Biochemist: Let's begin at Trp112, a strand residue and the most distinctive feature of this site on the target, the Flavobacteriaceae protein Immunity protein 26. Its side chain is broad and aromatic, with charged Arg114 close by on the same sheet. Here are the sequences.
Target: MTRKKIELGDIFELKIIKGFIYLQCVNIPEDKTQVELIRVYYDIHRTRPSDFTLIQKSSYFYIGFVLQAASNKKIIEKVCNIPIEKDFELPRYFRTKNLSGDGWHIVDAIAWKRQSFKKLNNNQKQLSPWGIWNDTLIKERMNNGWKLENWDI
Starting binder, 79 residues: NELEKEVDKLYKETRKILIKIALFISAEAVEKLDEELEQVYEIKSDPEEAIEYLKKLKEKLKKIEKAKKEIEKIEKLLQ

Folding the sequences together gives this model.
């Protein structure tokens, strides 16, 4: 149904209450049971930057997001393409809260396994969330200052 | 074992439906449904119970997908 196919490295603009944020496509899965993976850059720009390479100076996190569908619905706007780094490796491990909210699961996205932890070490705290976010959830989290550093129990 | 592979297959099938409806539902709804989906690996130690849980969740998501499709048909008629 799409007129314009997304490509790796495509940068999209998403409007939020506090300004504009930027998303980069870093994986397009062949398997329809999986979703595109994006970088969500933390920096919020009050106006659209004149030079989009400045977006790359921001830190970011990864999340599964229905990027092609969001582009088709014009929820996001492609603004440029910035090639993914030559040494980029697709993230393998992610984290999510356990059911009781007192611990974590580490998800191995290749082996399709979960491991439970009560506490995470510093490297594990850098793991991005496992799951699928929609545009509204991205906007809410980014407007509220959500970051990997403050994502805790 | 074969039942654990069936759980993984049904999880992936259910997740596929969540992907299809993700832009239609609220932030709270997508977060809660994703959490419900992931719970299968935590609270269902018996693969047969996990399969039953996923079937019920899959049926819930299919109802939401049907509603999404009906709304999309109406929107096309209004274009």
């Amino acid at each position: 149904m799409t007129r314009k196919k997304i490509e790796l490295g495509d940068i999209f603009e998403l409007k939020i209450i506090k300004g504009f944020i930027y998303l980069q496509c870093v994986n397009i899965p062949e398997d329809k049971t999986q979703v595109e993976l994006i970088r969500v850059y933390y920096d919020i720009h009050r106006t659209r930057p004149s030079d989009f390479t400045l977006i790359q100076k921001s830190s970011y996190f990864y999340i599964g997001f229905v990027l092609q569908a969001a582009s088709n619905k014009k929820i996001i706007e492609k603004v440029c393409n910035i090639p993914i780094e030559k040494d980029f490796e697709l993230p393998r491990y992610f984290r999510t809260k356990n059911l009781s909210g007192d611990g974590w699961h580490i998800v191995d996205a290749i082996a399709w396994k979960r491991q439970s932890f009560k506490k995470l070490n510093n490297n594990q705290k850098q793991l991005s969330p496992w799951g699928i976010w929609n545009d509204t959830l991205i906007k809410e989290r980014m407007n509220n200052g959500w970051k990997l550093e403050n994502w805790d129990i | 074992n074969e039942l654990e592979k069936e759980v993984d297959k049904l999880y992936k099938e259910t997740r596929k439906i969540l992907i299809k409806i993700a832009l239609f539902i609220s932030a709270e709804a997508v977060e809660k449904l994703d959490e419900e989906l992931e719970q299968v690996y935590e609270i269902k130690s018996d693969p047969e119970e996990a399969i039953e849980y996923l079937k019920k969740l899959k049926e819930k998501l299919k109802k939401i997908e049907k509603a999404k499709k009906e709304i999309e048909k109406i929107e096309k008629l209004l274009q």
How does the starting binder meet that tryptophan?

Structural biologist: With two helices. On helix 1, binder Asp8, Tyr11 and Lys12 lie against target Trp112, and on helix 2, binder Tyr41 hydrogen-bonds to it. Nearby, binder Glu38 forms a salt bridge with target Arg114. Farther along, binder Leu23 fills a pocket lined by target Val66, Ala69, Ala70, Lys73 and Ile75. One caution: the structures are computed, and every effect on binding we discuss comes from a computed interface score, not an experiment.

Biochemist: Take that pocket first. What would you expect if Leu23His and Glu42Tyr were applied to the binder together?

Structural biologist: Weaker binding, likely, so the baseline stays as it is. Leu23 is purely greasy. His23 still touches much of the pocket and adds hydrogen bonds to target Asp135 and the backbone of Val66, but loses Lys73. On helix 2, Glu42 hydrogen-bonds to target His105 and the backbone of Leu99, and Tyr42 keeps only packing against Asn98 and His105. A polar ring in a greasy pocket and the lost Glu42 hydrogen bonds may both contribute; the pair can't be separated.

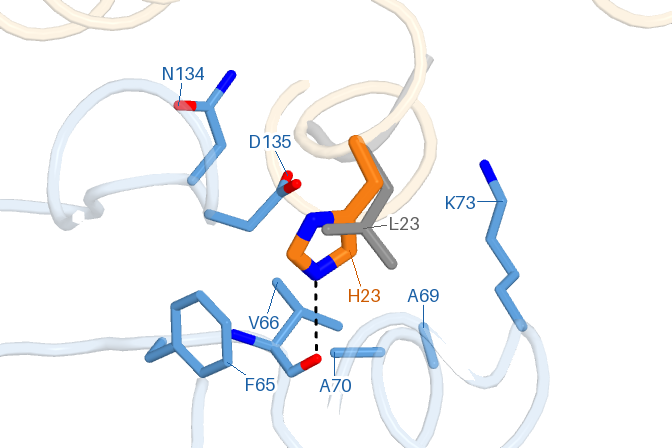
Leu23His on the binder, with the old side chain in gray, the new one in orange and target residues, including Val66, Ala69, Ala70 and Asp135, in blue. Each close-up shows one of several predicted models, with close polar atoms joined by dashes; the text counts only contacts that most of the models share.

Biochemist: Next, Ala22Leu on helix 1 with Glu31Gln on helix 2. Does this variant weaken or strengthen the predicted association?

Structural biologist: Neither; it is predicted to be about level, and the baseline is kept. Ala22 sits against target Val66, and Leu22 reaches Ile132 as well. Glu31 has a salt bridge with target Arg141, which Gln31 replaces with an uncharged hydrogen bond plus contact with Leu137. Extra greasy contact may offset the lost charge pairing, though the two mutations aren't tested apart.

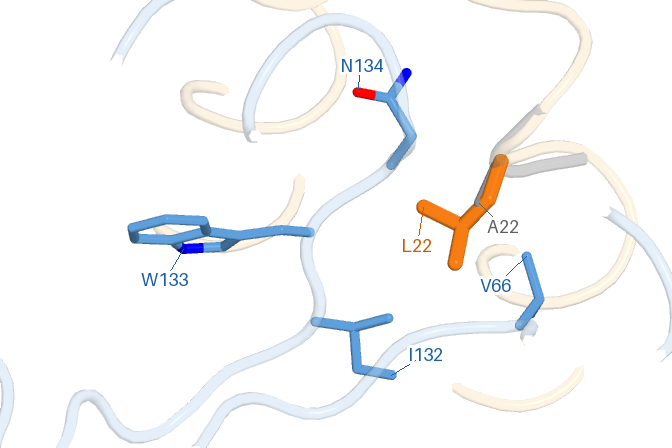
Ala22Leu on the binder, near target residues Val66, Ile132, Trp133 and Asn134.

Biochemist: Now Glu38Arg and Ile43Thr, both on helix 2. Is predicted binding lower or higher?

Structural biologist: Much lower, so neither mutation is carried forward. Glu38 pairs with target Arg114 and hydrogen-bonds to Trp130. Arg38 still finds Trp130, but puts a positive charge beside the positive Arg114. Meanwhile Ile43 rests on target Leu99, and Thr43 has no lasting contact. Charge repulsion is a likely contributor, but the lost Ile43 contact could matter too.

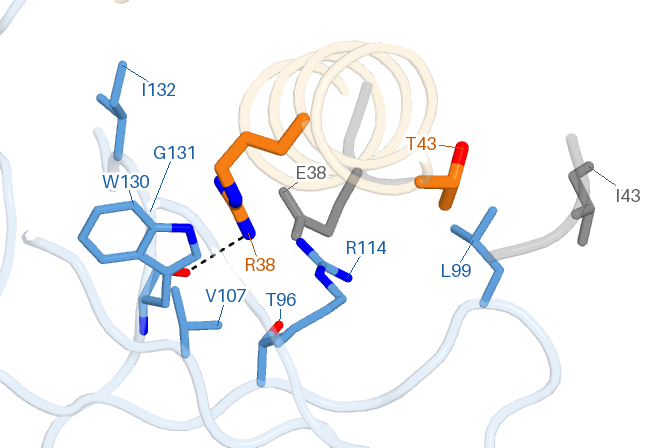
Glu38Arg and Ile43Thr on the binder, near target residues Leu99, Arg114 and Trp130.

Biochemist: Suppose position 38 stays acidic: Glu38Asp, with Arg15Met on helix 1. Where does that land relative to the baseline?

Structural biologist: On par, by prediction, and the baseline doesn't change. Asp38 keeps both the salt bridge with target Arg114 and the hydrogen bond to Trp130. Arg15 lies against target Trp130 and Ile132; Met15 keeps Ile132 and swaps Trp130 for Thr33. Binder Tyr11 loses its hydrogen bonds to Arg114 and Trp130, yet the prediction holds. Keeping the negative charge at 38 probably helps.

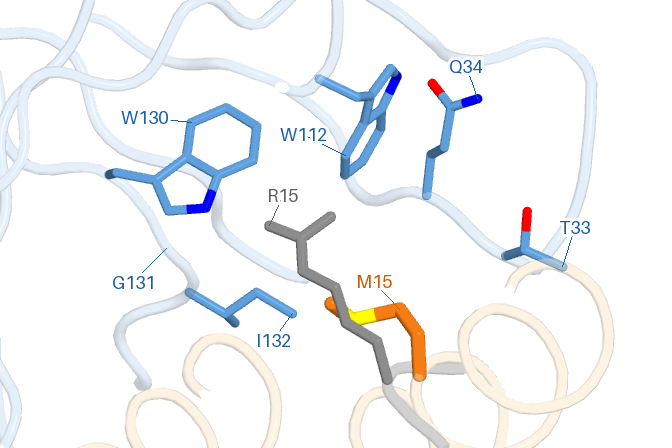
Arg15Met on the binder, near target residues Thr33, Trp130 and Ile132.

Biochemist: And if position 38 loses its charge while the pocket residue gains one? I mean Glu38Thr with Leu23Arg.

Structural biologist: Expect much weaker binding; the baseline stands. The model no longer settles on a dependable placement for this binder, so there are no new contacts to read. What is at stake is clear from the baseline: Leu23 in its greasy pocket, and Glu38 paired with target Arg114. Arg23 would bring a positive charge to a pocket that includes target Lys73, and Thr38 can't form a salt bridge. Either could do harm, and this variant doesn't say which dominates.

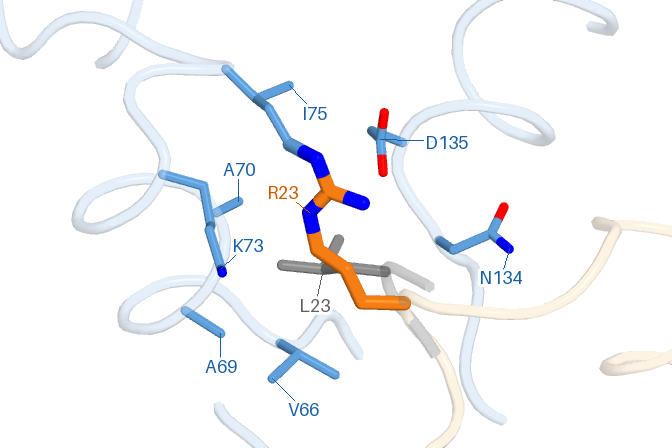
Leu23Arg on the binder, near target residues Val66, Ala69, Ala70, Lys73 and Ile75.

Biochemist: Back to helix 1, with Tyr11Phe and Ala22Phe. Does that weaken or strengthen the predicted association?

Structural biologist: It weakens it greatly, so the baseline is kept. Phe11 still packs against target Trp112 but, without a hydroxyl, gives up the hydrogen bonds to Arg114 and Trp130. Phe22 actually gains contacts, with target Ile132, Trp133 and Asn134. Around it, though, binder Arg15 loses Trp130 and binder Ile19 loses Val66. Phenylalanine may simply be too bulky at 22, but the contacts alone don't account for so large a drop.

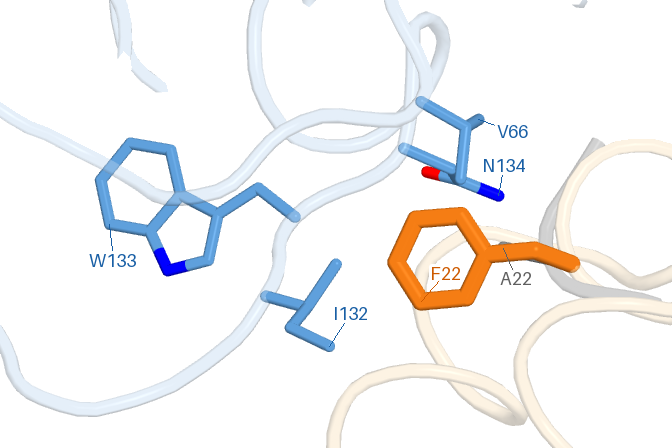
Ala22Phe on the binder, near target residues Val66, Ile132, Trp133 and Asn134.

Biochemist: Here are two more aromatic changes: Arg15Phe on helix 1 and Tyr41Phe on helix 2. Is predicted binding higher or lower?

Structural biologist: Higher, so both mutations are carried forward into a new baseline. Arg15 touches target Trp130 and Ile132, while Phe15 lies against Gln34, Val35 and Ile132. Tyr41 hydrogen-bonds to target Trp112 and packs on Arg114; Phe41 gives up the hydrogen bond and packs on both. Tyr11 again loses its hydrogen bonds to Arg114 and Trp130, so those don't seem essential here. More greasy surface is a plausible reason for the gain, with the credit shared.

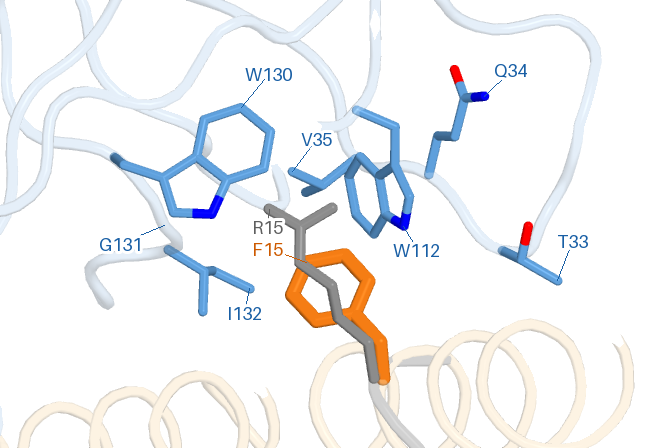
Arg15Phe on the binder, near target residues Gln34, Val35, Trp130 and Ile132.

Biochemist: On that new baseline, try Lys12Val and Ala22Gln, both on helix 1. What would you expect?

Structural biologist: Much weaker binding, probably, and the baseline stays. Lys12 packs on target Thr33, and Ala22 sits against Val66 while its backbone hydrogen-bonds to Asn134. The model finds no trustworthy arrangement for the variant, so its contacts can't explain the fall or show which mutation is responsible.

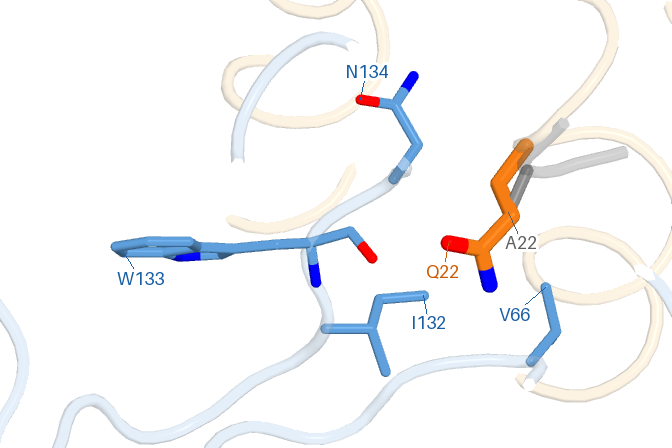
Ala22Gln on the binder, near target residues Val66, Ile132, Trp133 and Asn134.

Biochemist: Then helix 2 again: Phe41Leu with Glu42Ala. Where does it land relative to the baseline?

Structural biologist: Below it, by prediction, so Phe41 and Glu42 remain. Leu41 still touches target Trp112 and Arg114, but it isn't aromatic. Glu42 contacts target Asn98, Leu99 and His105 and hydrogen-bonds to the last two; Ala42 keeps only a faint touch on His105. The clearest loss is at 42, and it fits the earlier decline with Tyr42, though both times a second mutation came along.

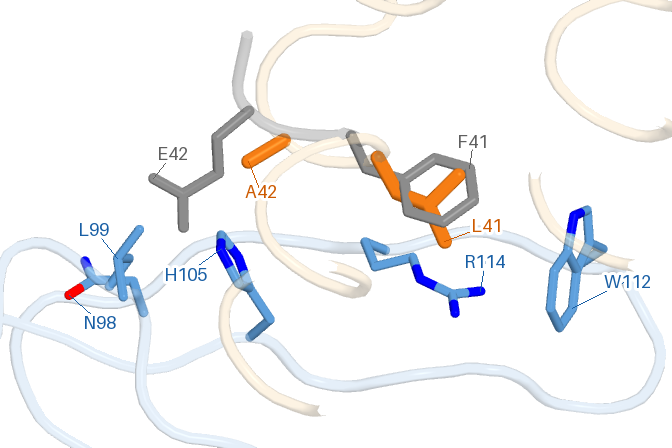
Phe41Leu and Glu42Ala on the binder, near target residues Asn98, Leu99, His105, Trp112 and Arg114.

Biochemist: What about Phe15Met together with Ala22Asn? Is predicted binding lower or higher?

Structural biologist: Neither; it comes out essentially the same, and the baseline is unchanged. Phe15 touches target Gln34, Val35 and Ile132, whereas Met15 touches Thr33 and Ile132. Asn22 keeps Val66, packs on Asn134, and its side chain hydrogen-bonds to the backbone of Trp133. That new bond may compensate for contacts lost nearby, including binder Ile19 on Val66. So position 22 tolerates a small polar side chain in this pairing.

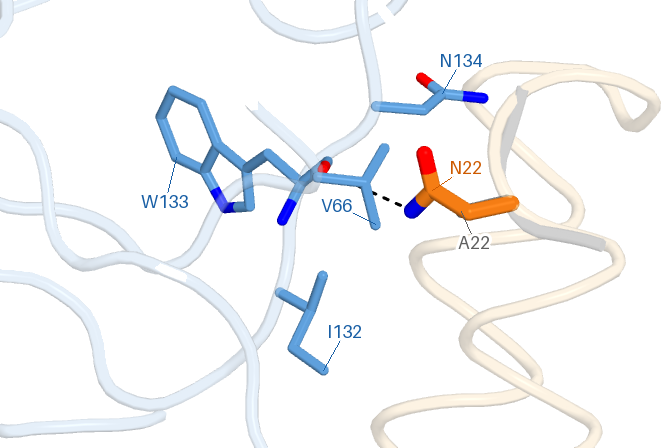
Ala22Asn on the binder, near target residues Val66, Ile132, Trp133 and Asn134.

Biochemist: Now Leu18His on helix 1 and Val30Met on helix 2. Does this strengthen or weaken the predicted association?

Structural biologist: It does neither, and the baseline holds. Leu18 and His18 both pack on target Ile132. Val30 touches only Asn134, while Met30 adds Ile132 and Trp133. Against that, binder Lys12 loses Thr33, Ile19 loses Gln34 and Ala22 loses Val66. Gains and losses may roughly cancel.

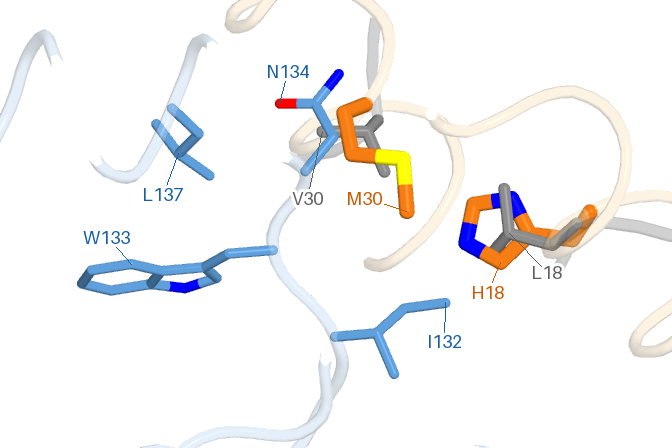
Leu18His and Val30Met on the binder, near target residues Ile132, Trp133, Asn134 and Leu137.

Biochemist: Try a branched side chain at 30 instead: Val30Ile, with Gln39His, also on helix 2. What would you expect?

Structural biologist: Stronger binding, probably, so both mutations join the baseline. Ile30 reaches target Ile132, Trp133 and Leu137 as well as Asn134. His39 packs on target Leu99 just as Gln39 did. Glu38 also shifts, trading its hydrogen bond with Trp130 for one with His105 while keeping Arg114. The wider greasy contact of Ile30 is a reasonable explanation, but His39 can't be ruled out as a contributor.

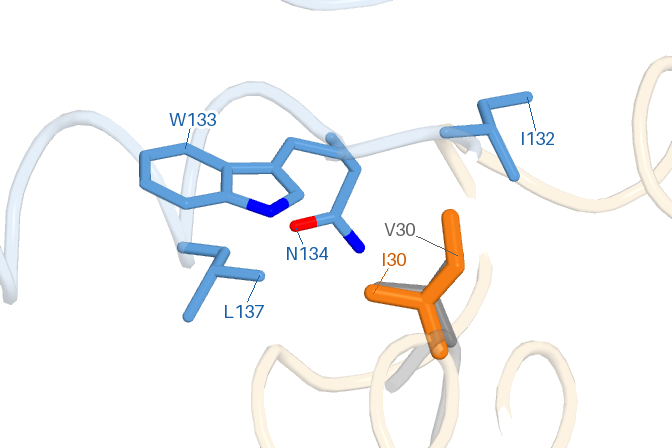
Val30Ile on the binder, near target residues Ile132, Trp133, Asn134 and Leu137.

Biochemist: Let's leave the interface. Ile74Ala is on helix 3 and Gln79Asn at the chain's end. Where does that variant land?

Structural biologist: On par with the baseline, by prediction, so neither is adopted. Neither position has a steady target contact before or after. Glu38 swings from target His105 back to Trp130, apparently at no cost. With no direct contact at stake, a flat result is unsurprising.

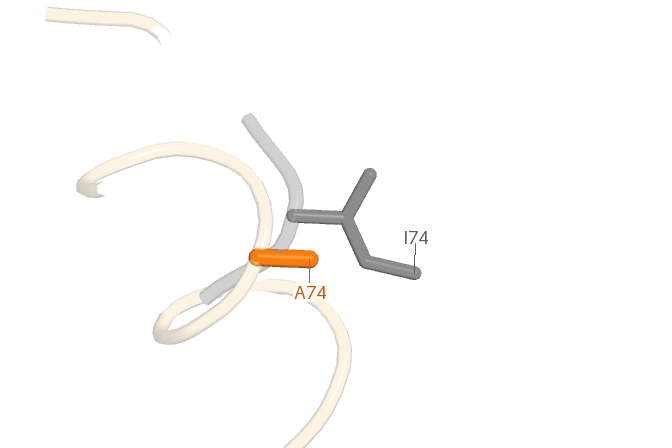
Ile74Ala on the binder, with no target residue close enough to be drawn.

Biochemist: Back to 38, this time with lysine: Glu38Lys, plus Leu18Phe on helix 1. Is predicted binding lower or higher?

Structural biologist: Lower, so the baseline keeps Glu38 and Leu18. Lys38 hydrogen-bonds to target Thr96 and the backbone of Trp130, but the salt bridge with Arg114 is gone. Binder Glu42 picks up a salt bridge with Arg114, evidently not enough to compensate. Phe18 still packs on Ile132, while Ile30 loses Ile132 and Trp133. A positive charge near Arg114 again looks unfavorable, though Phe18 may share the blame.

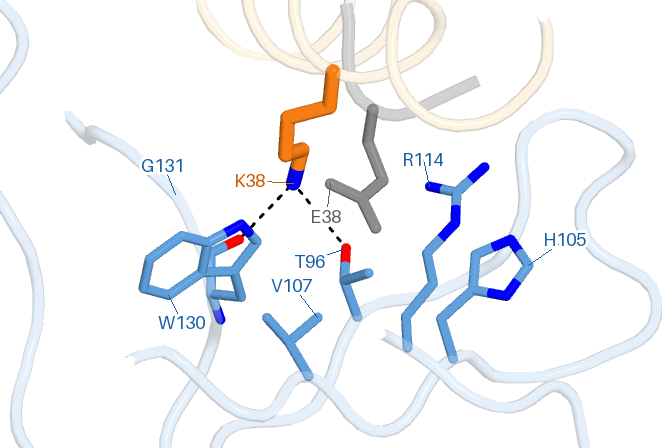
Glu38Lys on the binder, near target residues Thr96, His105, Arg114 and Trp130.

Biochemist: And swapping two lysines for isoleucine, Lys16Ile on helix 1 and Lys44Ile in a loop?

Structural biologist: Expect roughly unchanged binding, with the baseline kept. Binder Lys16 packs on target Lys32, while Ile16 moves to Thr33. Lys44 only grazes target Trp112, and Ile44 has no steady contact. Both positions probably lie where little is at stake.

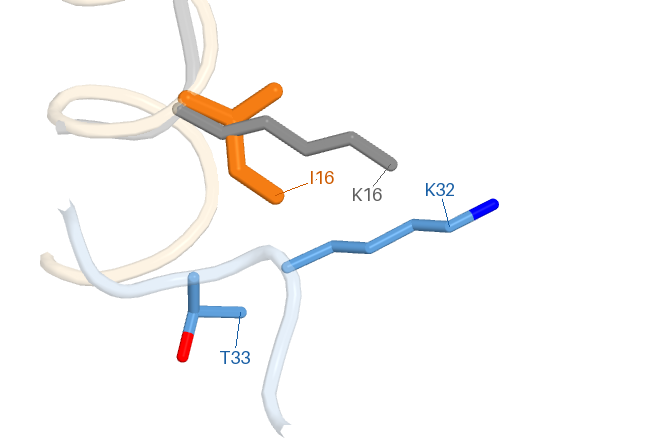
Lys16Ile on the binder, near target residues Lys32 and Thr33.

Biochemist: Finally, Glu70Ala and Leu78Asn, both on helix 3. Does the variant weaken or strengthen the predicted association?

Structural biologist: Neither, so the baseline stands. No target residue is in steady contact with either position, before or after. Glu38 again moves from His105 to Trp130 without a visible penalty, much as it does with the other helix 3 variant.

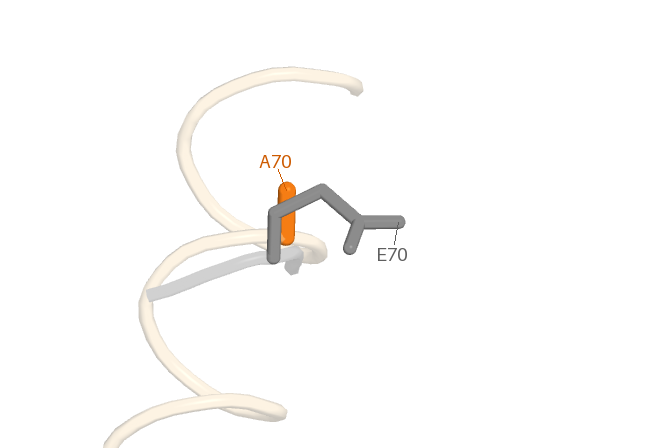
Glu70Ala on the binder, with no target residue close enough to be drawn.

Biochemist: So which design is the overall best?

Structural biologist: The one carrying Arg15Phe, Tyr41Phe, Val30Ile and Gln39His. It is predicted to bind far better than the starting binder, though whether it really binds is unknown.
Final binder: NELEKEVDKLYKETFKILIKIALFISAEAIEKLDEELEHVFEIKSDPEEAIEYLKKLKEKLKKIEKAKKEIEKIEKLLQ

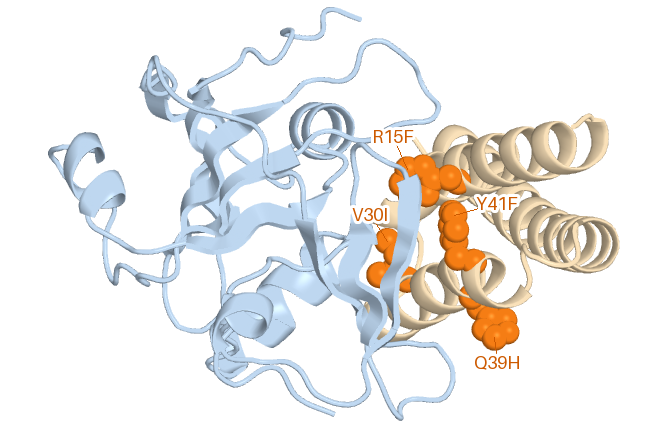
The whole final complex, with the target in pale blue, the binder in pale orange and the side chains that differ from the start as orange spheres.

Biochemist: What does this target want from a binder, then?

Structural biologist: The predictions favor greasy side chains where the target is greasy. Leucine at 23 suits the pocket around target Val66, Ala69 and Ala70; both polar replacements come with losses. Isoleucine at 30 covers target Ile132, Trp133 and Leu137. At 15, phenylalanine arrives with a gain, but methionine stays level in two pairings, so the need may be for greasy contact rather than an aromatic ring. Phenylalanine at 41 suits Trp112 and Arg114, though its share of the gain is unresolved.

Biochemist: And the charged positions?

Structural biologist: Keep an acid at 38, facing target Arg114. Aspartate holds level, while arginine, lysine and threonine all come with declines, each alongside another mutation. Glutamate at 42 also looks worth keeping for its hydrogen bonds with His105. At 22, alanine is a safe choice: leucine and asparagine hold level, while phenylalanine and glutamine appear in variants that fall sharply, for reasons not isolated. Avoid positive charge near Arg114 and polar or charged groups in the Leu23 pocket, and expect little from changes on helix 3 that never meet the target.